Shaping a nanobody against a YCII-related domain protein

The target is a YCII-related domain protein from Alphaproteobacteria.

Target sequence: MRFVCICRPVEGAGMEQFQPHLEAEVRYGWDNYKNGIFREIYFRQDVLGVVVMVEANSLEAARAAVEGFPLAKAGLVTFETIPVGPFTNWEMLFA

Starting nanobody: QVQLVESGGGLVQAGGSLRLSCAASGSNFSLDDMGWYRQAPGKERELVAAIRSSGGKTYYADSVKGRFTISRDNAKNTVYLQMNSLKPEDTAVYYCAAFPWEYLRLYWGQGTQVTVSS

The site takes in target helix residues Met15 to Gln19, Leu22 and Leu71, strand residues Pro9, Phe43 and Val50, and loop residues Gly12 to Gly14, Arg44, Gln45, Val47 and Leu48. All structures and binding outcomes here are computed, with nothing measured in an assay. Numbering runs sequentially along each chain, without an antibody scheme, and substitutions are always in the binder.

Each step is compared with the current lead. Initially that is the starting nanobody, which cannot be placed reliably on the target, so its contacts are unknown.

R52K/W101Y changes an arginine in CDR2 and a tryptophan in CDR3. True or false: the variant and the lead bind about equally? False; the variant is predicted to bind worse. Both substitutions keep the chemical class, but there is no dependable pose to explain the loss.

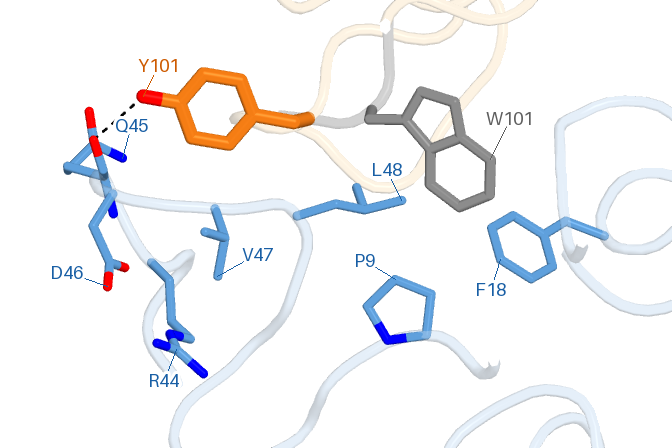
W101Y near target Phe18, Val47 and Leu48, with the old side chain gray, the new one orange and target residues blue. The close-ups each come from a single predicted structure, whose polar contacts are dashed; only those that persist from model to model count as bonds in the text.

Is G35W/Y59V/L106V, which adds bulk in CDR1 and trims CDR2 and CDR3, expected to increase affinity? No; a decrease is expected. The binder's position remains uncertain, leaving the cause open.

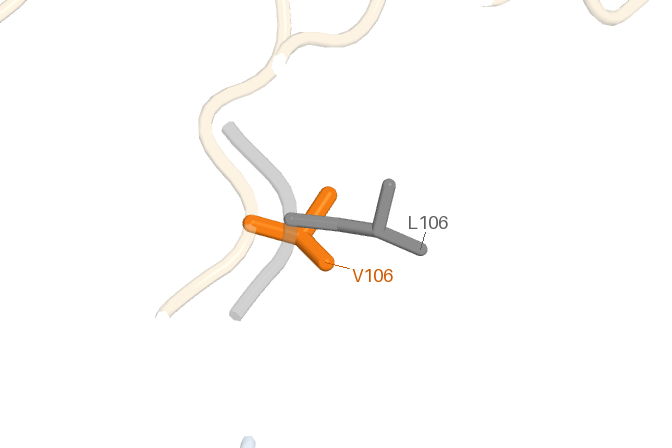
L106V in overlaid designs, with no target residue near enough to draw.

Would D33K/W101R, which brings positive charge to CDR1 and CDR3, be preferred over the lead? No, the lead is predicted to bind better. No trustworthy contacts emerge to say why.

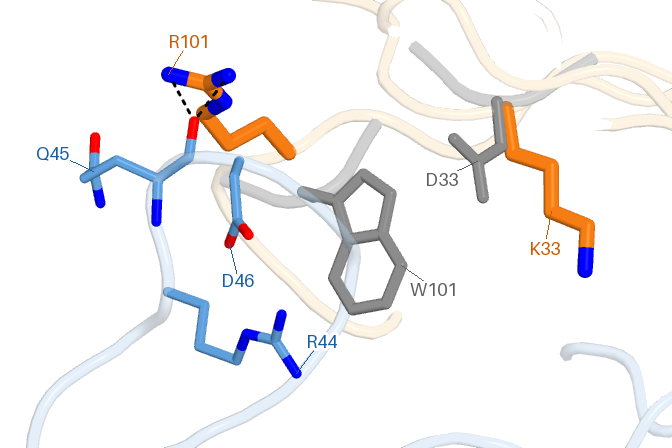
W101R and D33K in overlaid designs, with target Arg44, Gln45 and Asp46.

E102D/L106F shortens an acid and enlarges a hydrophobic side chain, both in CDR3. Is it true that binding stays about the same? No, modelled binding is weaker, again without a settled pose.

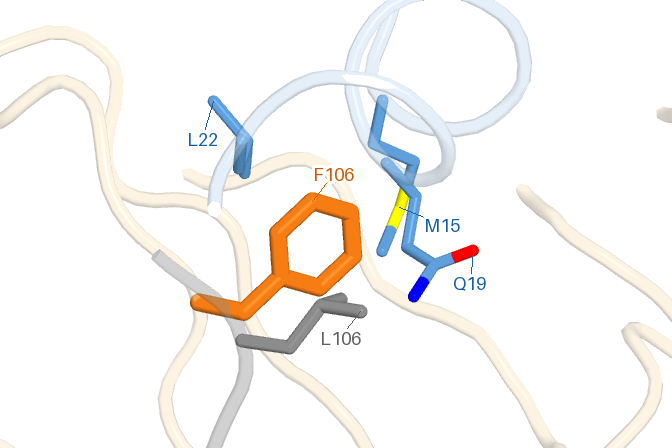
L106F with target Met15, Gln19 and Leu22.

Should R52S/Y59F, which removes a charge and a hydroxyl from CDR2, raise affinity? No; a drop is expected. This variant cannot be placed with confidence either, so the starting design remains the lead.

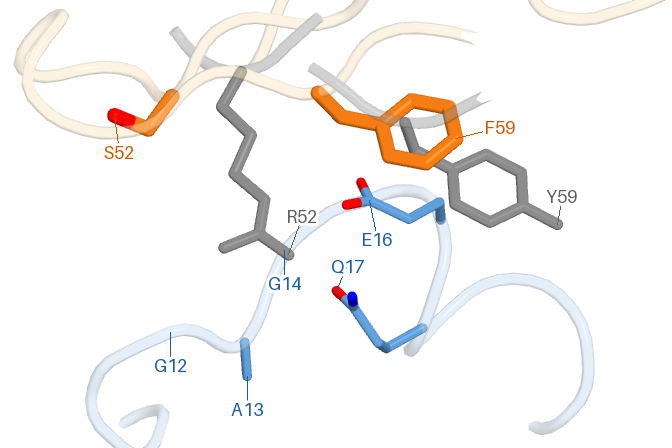
R52S and Y59F with target Gly12 to Gly14, Glu16 and Gln17.

Would S53P/E102R, a proline in CDR2 and a charge reversal in CDR3, engage the target better than the lead? Yes, it is predicted to bind far better and becomes the current lead. A clear pose appears, in which Arg102 hydrogen bonds to target Gln45 and Pro53 makes no lasting contact. Arginine's long reach and hydrogen bond donors may suit this target loop, while proline may stiffen CDR2; their shares cannot be separated.

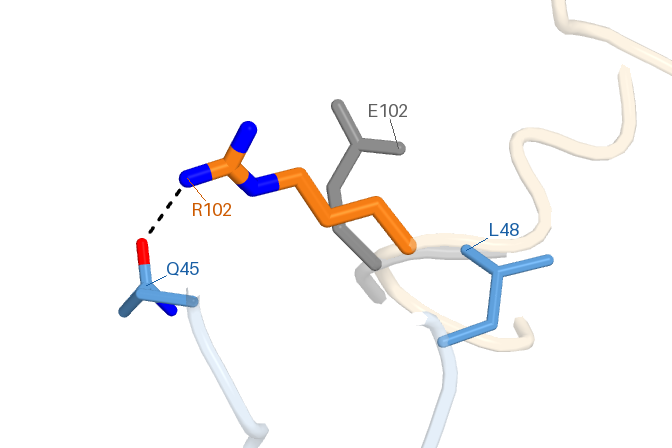
E102R with target Gln45 and Leu48.

Y103N/R105Y replaces CDR3's Tyr103, which rests against target Phe43, and Arg105, which grazes target Leu22. True or false: binding is about equal? False; the variant is predicted to bind far worse, and the pose becomes uncertain. Small, polar asparagine is probably a poor partner for Phe43, though R105Y may contribute.

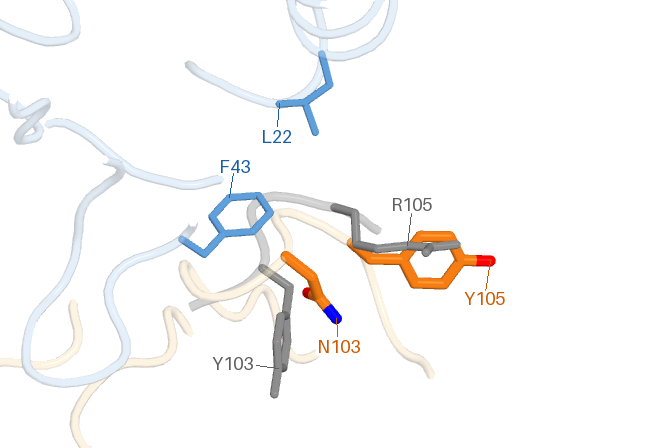
Y103N and R105Y with target Leu22 and Phe43.

F99I/Y103S alters the same tyrosine along with CDR3's Phe99, which nestles among target Met15, Phe18 and Leu22. Is an increase in affinity expected? No, a large decrease is, with no reliable placement. Losing both rings plausibly leaves too little surface to cover these nonpolar target residues.

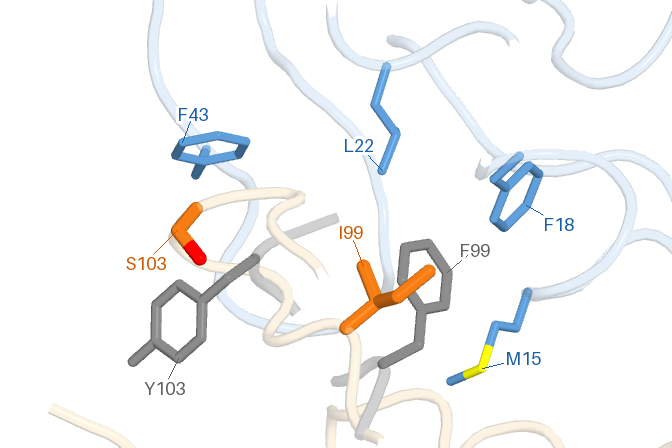
F99I and Y103S with target Met15, Phe18, Leu22 and Phe43.

M34L/G35I changes two CDR1 residues that only brush target Met15. Would this variant be preferred? No, the lead is predicted to bind far better, and the variant has no firm pose. Isoleucine may crowd the space that glycine leaves for Met15, or the pair may disturb the nanobody's fold.

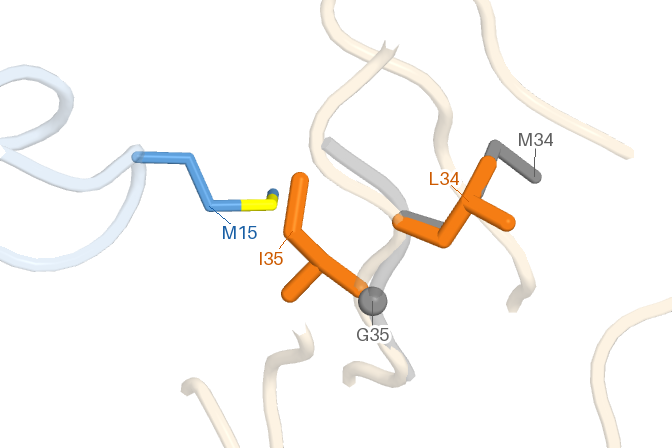
G35I and M34L in overlaid designs, with target Met15.

W101H/L106G replaces Trp101, which lies against target Ala13, Gly14, Phe18 and Leu48, and Leu106, which meets target Gln19. Do variant and lead bind about equally? No, computed binding is far weaker and the pose is lost. Histidine is smaller and more polar, and glycine has no side chain, so packing probably suffers at both places.

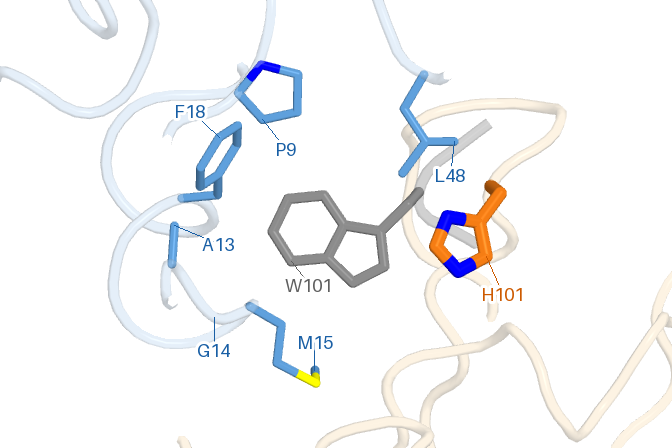
W101H in overlaid designs, with target Ala13, Gly14, Phe18 and Leu48.

Y59E/F99L/Y103R changes CDR2's Tyr59, which leans on target Glu16, plus the rings at 99 and 103 that cover target Met15, Phe18, Leu22 and Phe43. Is affinity expected to rise? No, it is expected to fall sharply, and the binder no longer docks convincingly. An acid beside Glu16 could be repelled, and the lost aromatic packing offers another explanation.

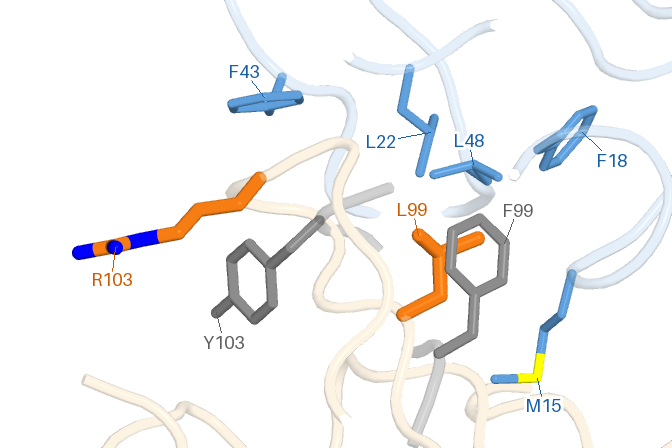
F99L and Y103R with target Met15, Phe18, Leu22 and Phe43.

W101V/L104M shrinks the tryptophan spanning target Ala13, Gly14, Phe18 and Leu48, and replaces CDR3's Leu104, which touches target Phe18 and Phe43. Would it be preferred? No, the lead is predicted to bind better. Val101 now meets target Gln45, Val47 and Leu48, and Met104 meets target Phe43, Leu48 and Gly49. Binder Arg52 gains a hydrogen bond to the target's Gly12 backbone and Phe99 reaches target Leu48, but framework Tyr37 leaves target Gln19. Both substituted positions lose Phe18, which may outweigh the gains.

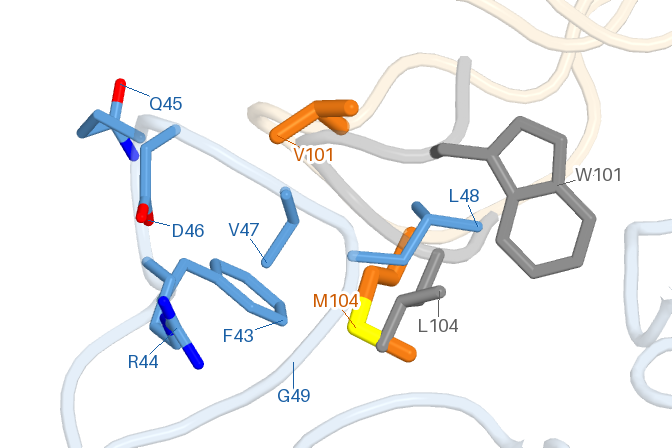
W101V and L104M with target Phe43, Gln45, Val47, Leu48 and Gly49.

Y59T/W101V pairs that valine with a change to the tyrosine beside target Glu16. True or false: binding is about equal? False; it is predicted to be far worse. Thr59 keeps contact with Glu16 and adds a hydrogen bond, but Val101 reaches only target Val47 and Leu48. Although binder Phe99 and Leu106 pick up target Leu48 and Met15 respectively, Tyr37 loses target Gln19, Arg102 its bond to target Gln45, and Leu104 target Phe18. Valine may be too short to hold CDR3 in place.

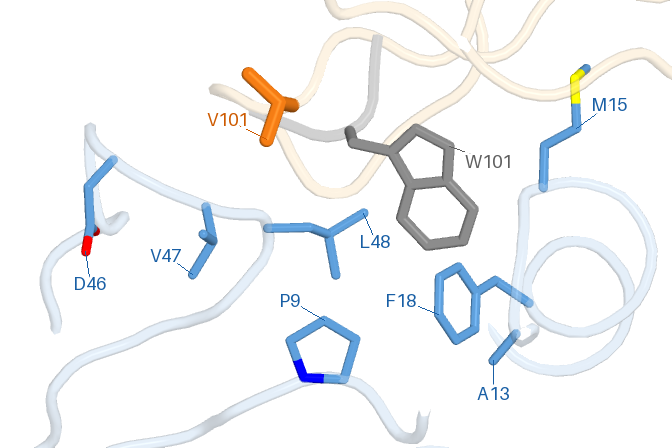
W101V with target Phe18, Val47 and Leu48.

D32Y/S54D/P100S changes one residue in each CDR, none in regular contact with the target. Is it expected to increase affinity? Yes, an increase is expected, and this becomes the current lead. The new residues also stay clear of the target, while binder Arg52 trades a salt bridge with target Glu16 for a hydrogen bond to the target's Ala13 backbone. The contacts do not explain the gain; altered loop shape is one possibility.

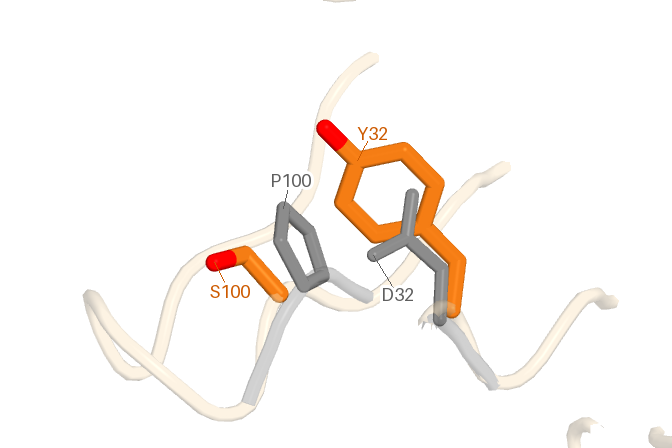
D32Y and P100S, with no target residue near enough to draw.

G56S/W101L changes a CDR2 glycine with no stable target contact and the tryptophan on target Ala13, Gly14, Phe18 and Leu48. Would it be preferred? Yes, it is predicted to bind better and takes over as the current lead. Leu101 gives up Ala13 and Gly14, keeps Phe18 and Leu48, and adds target Pro9. Ser56 stays out of contact, and binder Arg52 switches back from Ala13 to the Glu16 salt bridge. Leucine seems long enough to fill this nonpolar hollow where valine falls short, though G56S may share the credit.

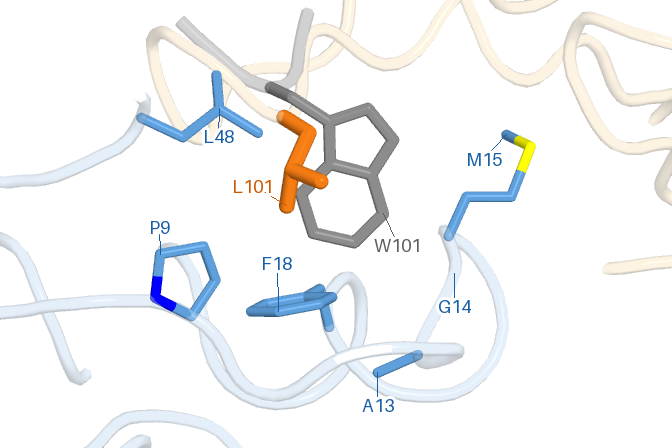
W101L with target Pro9, Ala13, Gly14, Phe18 and Leu48.

A97G/Y103I changes CDR3's Ala97, in light contact with target Met15, and the tyrosine on target Phe43. Is it true that binding stays about the same? No, it is predicted to be far worse. Gly97 still grazes Met15 and Ile103 still meets Phe43, but binder Arg102 loses a hydrogen bond it makes in the lead to the target's Arg44 backbone. Isoleucine may match Phe43 less well than a ring does, or glycine may loosen the loop's base.

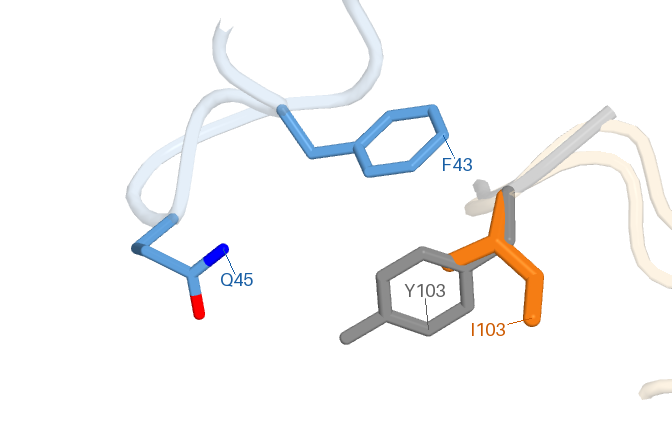
Y103I with target Phe43 and Gln45.

The best design overall is the lead carrying D32Y/S53P/S54D/G56S/P100S/W101L/E102R. It has a confidently modelled interface and is predicted to bind far better than the start.

Its sequence: QVQLVESGGGLVQAGGSLRLSCAASGSNFSLYDMGWYRQAPGKERELVAAIRPDGSKTYYADSVKGRFTISRDNAKNTVYLQMNSLKPEDTAVYYCAAFSLRYLRLYWGQGTQVTVSS

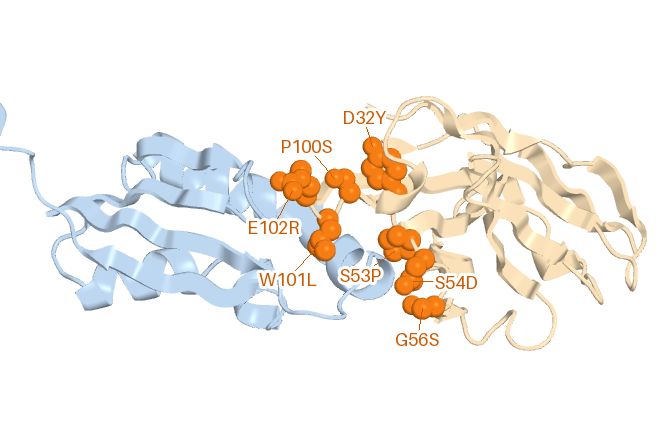
The whole final complex, with the target pale blue, the binder pale orange and side chains that differ from the start as orange spheres.

The predictions favor a largely hydrophobic CDR3: Phe99 against target Met15, Phe18 and Leu22, Leu101 against target Pro9, Phe18 and Leu48, Tyr103 against target Phe43, Leu104 against target Phe18 and Leu71, and Leu106 against target Gln19. Among these, they favor arginine at 102, hydrogen bonding to the target's Arg44 backbone and lying against its Leu48.

Outside CDR3, binder Asp33, Tyr37 and Ala50 surround target Met15, with Asp33 bonding to its backbone despite sitting near the like charge of target Glu16. That glutamate forms a salt bridge with binder Arg52 and touches binder Leu47 and Tyr59.

The predictions argue against replacing the rings at binder positions 59, 99 and 103, adding bulk at 35, and putting valine or polar residues at 101. Every substitution came with others, so these preferences are inferences from combinations.